# Side-chain requirements of a nanobody against a CPCC domain protein

The target was a cysteine-rich CPCC domain-containing protein from *Corallincola*, possibly represented here by a single domain. Its binding site spanned loops and strands near the N-terminus and a partly helical region further along the chain.

Target sequence: MQCPCCDYFTLDQRDRYEICPVCYWEDEPLLDEREASSANLGMALADARINFLAIGACYPSMKKHVLAESKRSMFQHIQRPVVVPKERFSS

The binder was a 123-residue nanobody, numbered sequentially rather than by an antibody scheme.

Starting sequence: QVQLVESGGGLVQAGGSLRLSCAASGRPISLYTVGWFRQAPGKERESVAAILLISGETHYADSVKGRFTISRDNSKNTVYLQMNSLKPEDTAVYYCAAGRVRNPLDPERYRYWGQGTQVTVSS

Computed backbone of the complex, before any changes:
């Protein structure tokens, strides 16, 4: 199953509080990506996704726990798009 | 899926040693936290030791610190529990479990469980 933070297929099941080995996000059931995740120190998933792109972990204190970047290739990765509301800038 | 098979249990005199093995199949054991738990008749299951996913950091229950050692051999896809200075109160069925858990001593988060192996320590 695809990790909602890093988009690597690292999880055995979704929404079961599994720790992703690539980004170290704990897969708490969330209503949406802006909800604060108590399992992840109040971090919202949307912010954790940005952190992963910038530093390679869901948040800075998890960087020491993540799988080495060279080993991520053992998992499939399909980058999911960031959806931005078009109506704000529609022509 | 991950399948776990414990082995190495048996009868031993107090002060003796046993080495338990947890052989995994399906996926690399290094991608999981692996815990050893035990349950004596009429008692609740309790945590014994754990080895964390990726890092291999270890945790022990206070009752076994200094006596038990958890280790992992990734080439054999196996986790071990070396039990030294055994006491009659160590008598239980020992289970290995695997999961991707933040609290390695919380059995509620472990997804995969073995069948258990009996350890009996006679006085």
């Amino acid at each position: 199953m695809q990790c909602p933070c890093c988009d690597y297929f690292t999880l055995d099941q979704r929404d079961r509080y599994e720790i992703c080995p690539v980004c170290y996000w704990e897969d708490e059931p969330l209503l949406d990506e802006r909800e604060a995740s108590s399992a992840n120190l109040g971090m919202a998933l949307a912010d954790a996704r940005i952190n992963f792109l910038a530093i390679g972990a869901c948040y800075p204190s998890m960087k020491k726990h993540v799988l080495a970047e060279s080993k991520r290739s053992m998992f499939q990765h399909i980058q999911r798009p960031v959806v931005v509301p078009k109506e704000r800038f529609s022509s | 899926q991950v399948q776990l098979v414990e082995s190495g249990g048996g009868l031993v005199q107090a002060g003796g040693s046993l080495r338990l093995s947890c052989a995994a199949s399906g996926r690399p054991i290094s991608l999981y936290t692996v815990g050893w738990f035990r349950q004596a008749p009429g008692k609740e299951r309790e945590s014994v030791a754990a080895i964390l996913l990726i890092s291999g950091e270890t945790h022990y229950a206070d009752s076994v610190k200094g006596r038990f050692t958890i280790s992992r051999d990734n080439s054999k896809n196996t986790v071990y529990l070396q039990m030294n200075s055994l006491k009659p109160e160590d008598t239980a069925v020992y289970y290995c479990a695997a999961g991707r858990v933040r609290n390695p001593l919380d059995p509620e988060r472990y997804r995969y469980w073995g069948q258990g192996t009996q350890v009996t320590v006679s006085s």

All structures and binding effects described here were computed, not measured. Each mutant was made from the best design so far, the incumbent, and compared with it.

## The loops around target Asp12 and Ile19

The first mutant combined serine 30 to phenylalanine, leucine 53 to proline and arginine 100 to serine, and was predicted to bind worse. Binder Ser30 had made no steady contact, while Leu53 had rested on target Pro21. Binder Arg100 had formed salt bridges with target Asp12 and Glu18 and hydrogen bonds to the backbones of Thr10 and Ile19. Serine offers neither that reach nor that charge, but the mutant had no reliable pose and no replacement could be singled out.

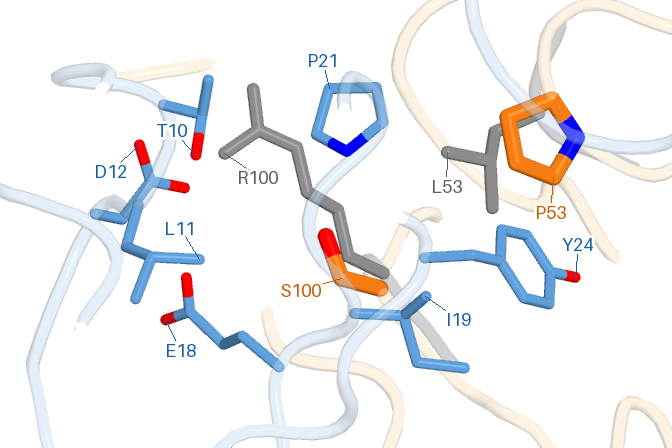
Arginine 100 to serine and leucine 53 to proline near target Asp12, Glu18 and Pro21, with old side chains gray, new ones orange and target residues blue. These views use one predicted model apiece and draw its polar contacts as dashes; only those that persist from model to model count as bonds in the text.

Isoleucine 29 to leucine, in CDR1, was computed to be unfavorable. The isoleucine had no lasting contact with the target and the mutant could not be placed confidently, so contacts did not explain the result.

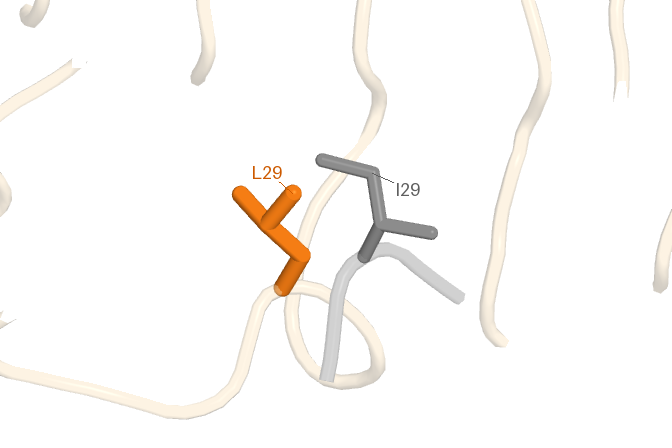
Isoleucine 29 to leucine, with no target residue close enough to draw.

Tyrosine 112 to glutamine, in CDR3, was inferior by the score. The tyrosine had both lain against target Asp12 and hydrogen-bonded to it, whereas the mutant's pose was uncertain. Glutamine can also donate a hydrogen bond, so the rigid ring may have mattered.

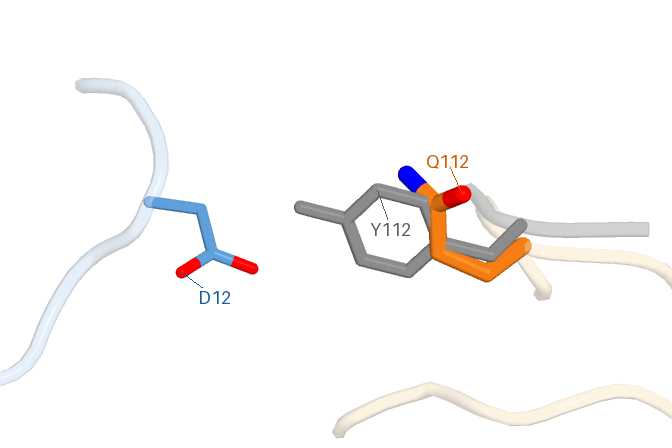
Tyrosine 112 to glutamine beside target Asp12.

With tyrosine 112 to arginine, predicted binding was far weaker, again without a dependable pose. A positive charge might seem suited to target Asp12, but it apparently could not substitute for the ring and its well-placed hydroxyl.

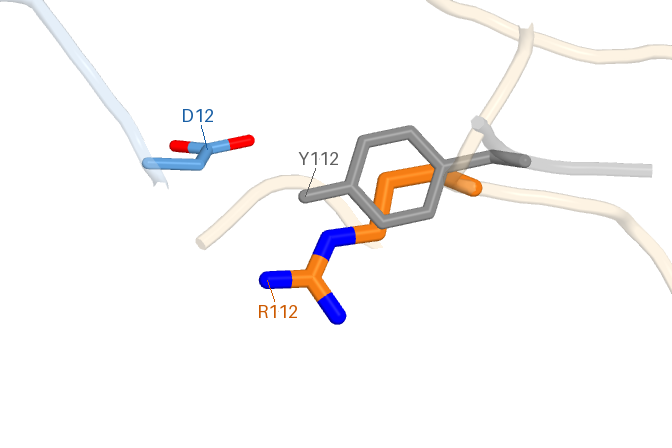
Tyrosine 112 to arginine beside target Asp12.

Valine 101 to threonine was computed to be favorable, and this mutant became the incumbent. Both side chains, similar in shape, only grazed target Ile19. Elsewhere, binder Leu31 gained packing on target Pro21, and binder Leu53 on target Ile19 and Tyr24. Binder Arg100 lost its salt bridge to target Glu18, and binder Arg102 its packing on target Glu26. The benefit may therefore have come indirectly, through a reseating of the loops.

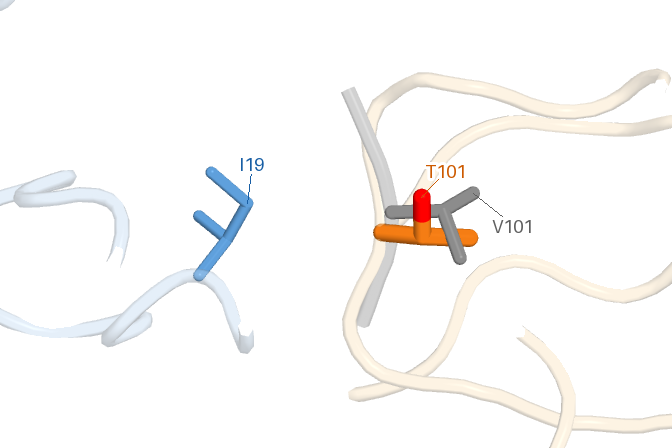
Valine 101 to threonine near target Ile19.

A mutant carrying proline 28 to threonine was predicted to bind more weakly. Neither residue touched the target consistently, though proline's rigidity may have helped to shape CDR1.

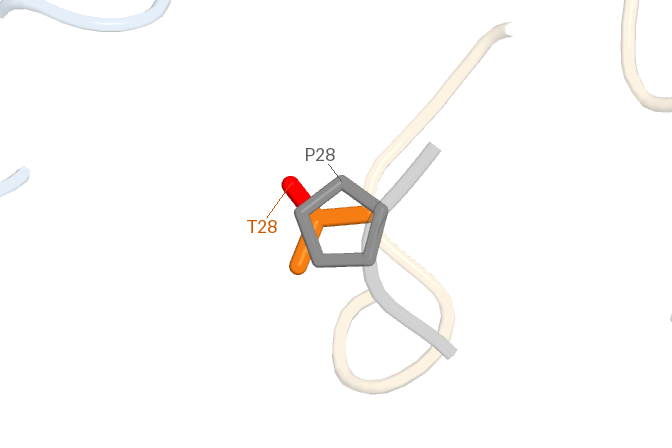
Proline 28 to threonine, with no target residue within drawing distance.

## CDR3 and the surface around target Glu26

Together, leucine 53 to proline, arginine 100 to serine and asparagine 103 to arginine were inferior by the score. Binder Arg103 turned a marginal contact with target Glu26 into a salt bridge. However, Pro53 gave up the leucine's packing on target Ile19 and Tyr24 and merely brushed His65. Binder Ser100 kept the main-chain hydrogen bond with target Ile19 but lost Thr10 and Pro21, and binder Tyr32 and Tyr112 each lost a contact with target Asp12. The new ion pair presumably could not offset these losses.

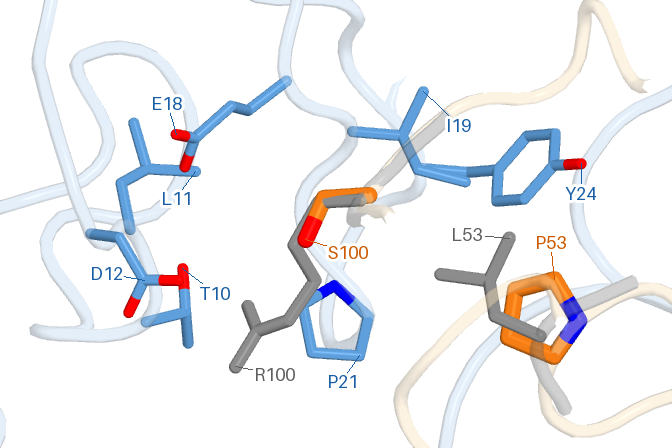
Arginine 100 to serine and leucine 53 to proline near target Thr10, Ile19, Pro21 and Tyr24.

Arginine 102 to lysine was predicted to bind far worse. The arginine had packed on target Ile19, paired with Glu26 and hydrogen-bonded to the backbone of Ala39; the mutant had no credible pose. Because lysine preserves the charge, the broad guanidinium group, which can engage several partners at once, was probably what mattered.

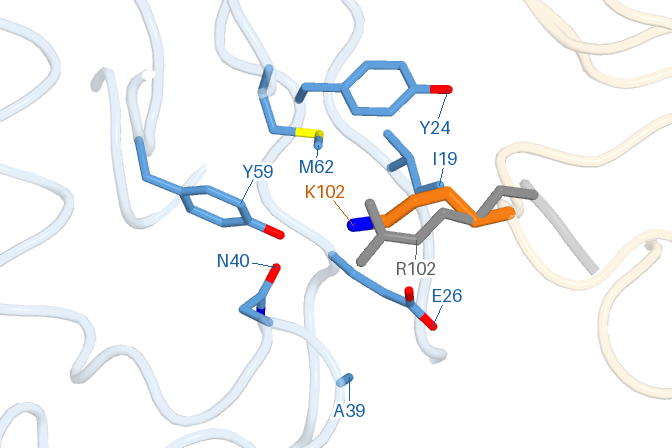
Arginine 102 to lysine among target Ile19, Glu26, Ala39 and Asn40.

The combination of serine 55 to leucine, arginine 109 to threonine and arginine 111 to serine was computed to be strongly unfavorable. Binder Ser55 had no steady partner, but Arg109 had lain on target Tyr17, and Arg111 had packed on target Asp12 and Gln13 while bonding to the Asp12 backbone. No pose was established. Shortening both arginines was a plausible cause, although neither was tested alone.

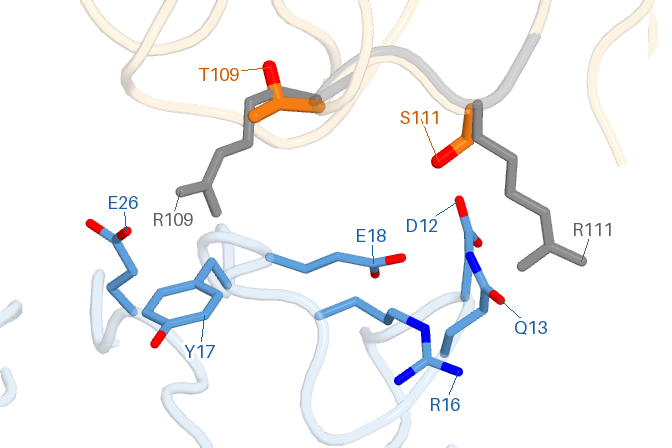
Arginine 111 to serine and arginine 109 to threonine, laid onto the earlier design's pose, near target Asp12, Gln13 and Tyr17.

## The surface around target Pro21 and His65

Isoleucine 54 to glycine, in CDR2, left predicted binding about unchanged, and the incumbent was retained. The isoleucine had packed on target Pro21 and Leu67, whereas glycine scarcely reached His65. Binder Leu53 gained packing on target Pro21 and a backbone hydrogen bond to Tyr24, and binder Ser55 bonded to target His65, while the binder's two tyrosines each lost a contact with target Asp12. Gains and losses seemed to cancel, suggesting that hydrophobic bulk was dispensable here.

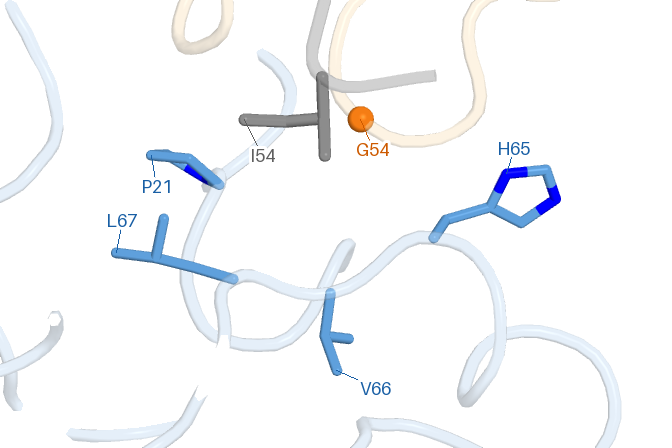
Isoleucine 54 to glycine near target Pro21, His65 and Leu67.

Arginine 100 to asparagine was far inferior by the score and yielded no trustworthy pose. The arginine had reached the backbone of target Thr10 while lying along Glu18 and Pro21, a span that a short, neutral amide probably could not cover.

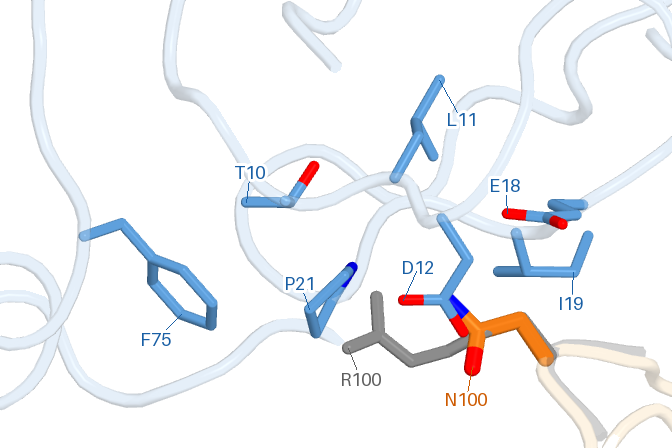
Arginine 100 to asparagine near target Thr10, Glu18, Ile19 and Pro21.

The mutant with isoleucine 54 to asparagine was predicted to bind more tightly and took over as incumbent. Asparagine kept the packing on target Pro21 and Leu67, added Val66, and hydrogen-bonded to the backbones of Pro21 and His65. Binder Leu53 also gained packing on target Pro21. The amide appeared to satisfy main-chain groups that a hydrocarbon could only cover.

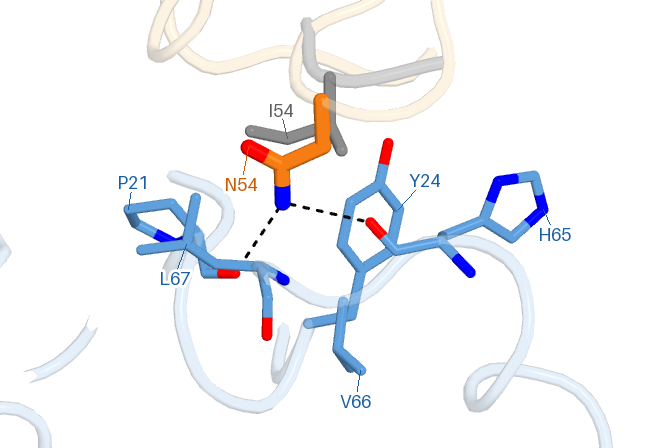
Isoleucine 54 to asparagine among target Pro21, His65, Val66 and Leu67.

Tyrosine 32 to phenylalanine, leucine 53 to aspartate and arginine 100 to asparagine were jointly computed to be highly unfavorable, and the pose was unresolved. The replacements removed the hydroxyl that had bonded to target Asp12, put a charge where leucine had met target Ile19, Pro21 and Tyr24, and shortened the arginine. That last change had been very costly alone, so the other two could not be judged.

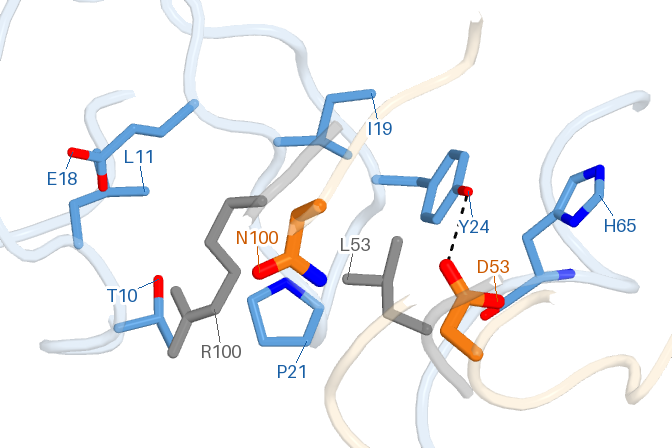
Arginine 100 to asparagine and leucine 53 to aspartate near target Glu18, Ile19, Pro21 and Tyr24.

A mutant combining tyrosine 32 to leucine, leucine 53 to phenylalanine and serine 55 to alanine was predicted to bind worse. Binder Phe53 covered the same three target residues as the leucine, but Leu32 lost the hydrogen bond to target Asp12, and Ala55 lost faint contacts with target Lys64 and His65. Binder Arg100 regained its bridge to target Glu18, while Asn54 lost packing on target Pro21. The missing tyrosine bond may have contributed, though it was not isolated.

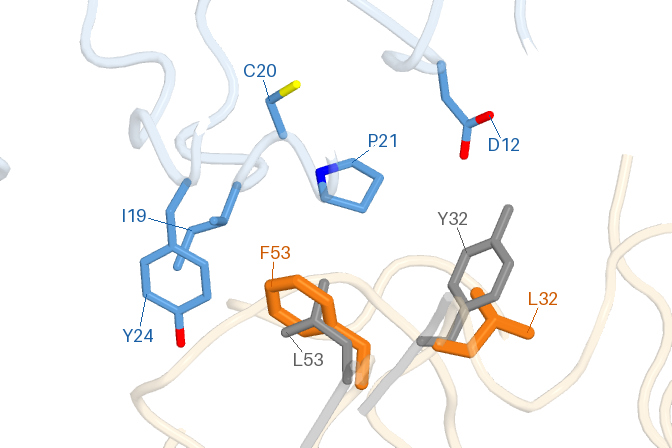
Leucine 53 to phenylalanine and tyrosine 32 to leucine near target Asp12, Ile19, Pro21 and Tyr24.

Asparagine 54 to phenylalanine, glutamate 57 to aspartate and tyrosine 112 to asparagine gave much weaker predicted binding and no convincing pose. Binder Glu57 had only skimmed target His65. The other two replacements removed the amide bonded to the target backbone and the tyrosine bonded to target Asp12, and either could have been responsible.

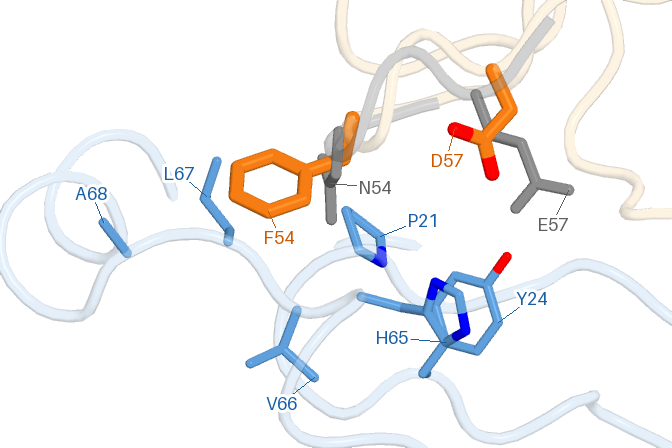
Asparagine 54 to phenylalanine and glutamate 57 to aspartate near target Pro21, His65 and Leu67.

## CDR2 and the margins of the interface

Leucine 52 to glycine, leucine 105 to serine and proline 107 to glutamate were together superior by the score, and all three passed into the incumbent. None of these positions contacted the target steadily, before or after, and binder Asn54 lost its packing on target Pro21. The contacts did not account for the gain; altered loop flexibility was one possibility.

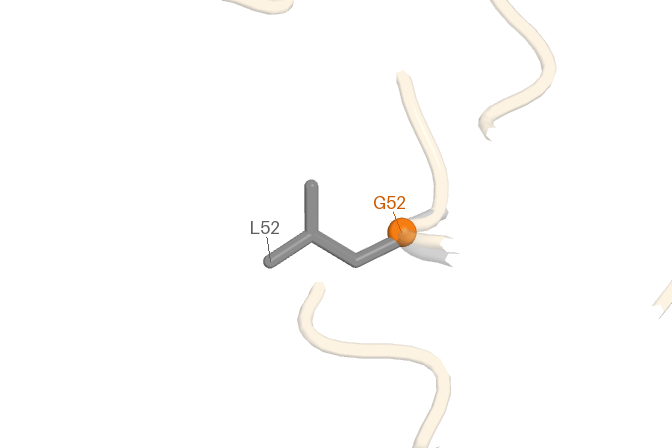
Leucine 52 to glycine, with no target residue near enough to show.

Asparagine 54 to leucine was computed to be unfavorable. Leucine packed on target Pro21, Val66 and Leu67 but could not form the amide's hydrogen bonds to the backbones of Pro21 and His65. Binder Leu31 also lost contact with target Leu67, and binder Leu53 with target Pro21. As with isoleucine, nonpolar contact seemed worth less here than hydrogen bonding.

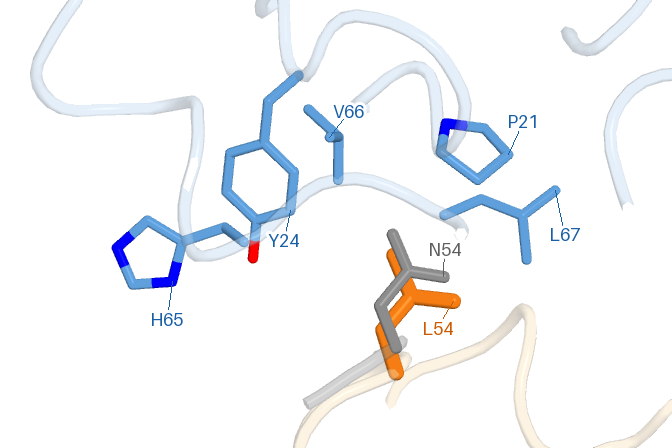
Asparagine 54 to leucine among target Pro21, His65, Val66 and Leu67.

For leucine 53 to valine, the prediction was far weaker binding. The shorter valine still met target Pro21 and Tyr24 but no longer reached Ile19. Binder Leu31 lost target Leu67, although binder Arg100 gained a salt bridge with target Asp12. The patch probably needed a side chain long enough to span it.

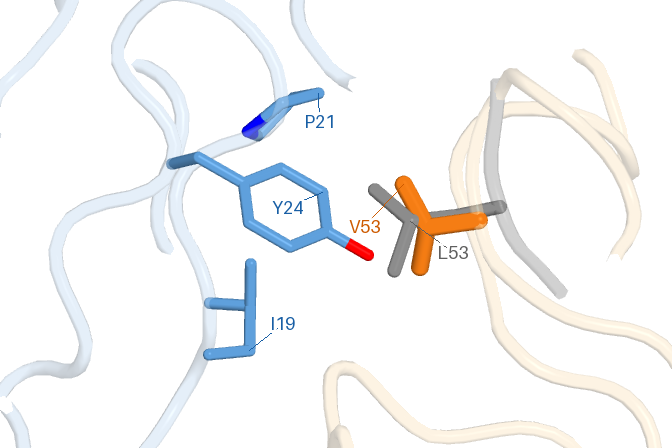
Leucine 53 to valine against target Ile19, Pro21 and Tyr24.

## What the target asked of a binder

The best design carried five replacements: leucine 52 to glycine, isoleucine 54 to asparagine, valine 101 to threonine, leucine 105 to serine and proline 107 to glutamate. It was predicted to bind far better than the starting nanobody, with moderate confidence in the modelled interface.

Final sequence: QVQLVESGGGLVQAGGSLRLSCAASGRPISLYTVGWFRQAPGKERESVAAIGLNSGETHYADSVKGRFTISRDNSKNTVYLQMNSLKPEDTAVYYCAAGRTRNPSDEERYRYWGQGTQVTVSS

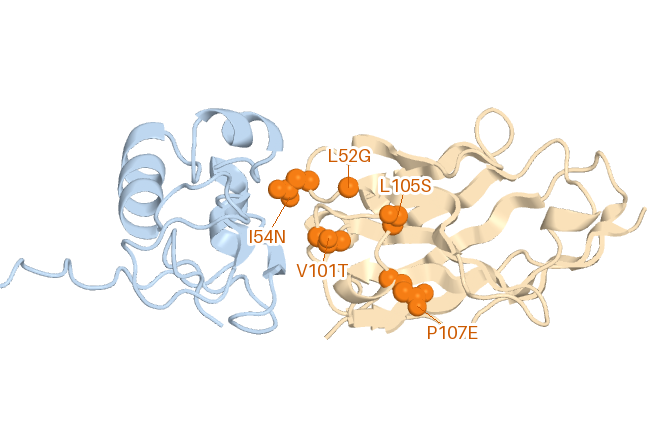
The final complex, with the target pale blue, the binder pale orange and the side chains that differ from the start as orange spheres.

The predictions favored arginine at binder position 100, reaching target Thr10 and lying along Glu18, Ile19 and Pro21, and at position 102, engaging target Glu26, Ala39 and Asn40. Around target Asp12 they favored tyrosine at binder position 112 and, less certainly, at 32. Binder Arg27, Arg109 and Arg111 also met this acidic face, but were never tested individually.

On the neighboring nonpolar surface, the predictions favored leucine at binder position 53, spanning target Ile19, Pro21 and Tyr24, and asparagine at 54, bonding to the target backbone. Binder Leu31, never varied, covered target Pro21, Leu67, Met74 and Phe75. Threonine was preferred to valine at binder position 101, while the replacements at 52, 105 and 107 were supported only as a set.

The predictions argued against shortening binder Arg100 or Leu53, substituting lysine for Arg102, replacing Tyr112, or making position 54 hydrophobic. They also favored leaving binder Pro28 and Ile29 intact, although neither held a steady contact with the target.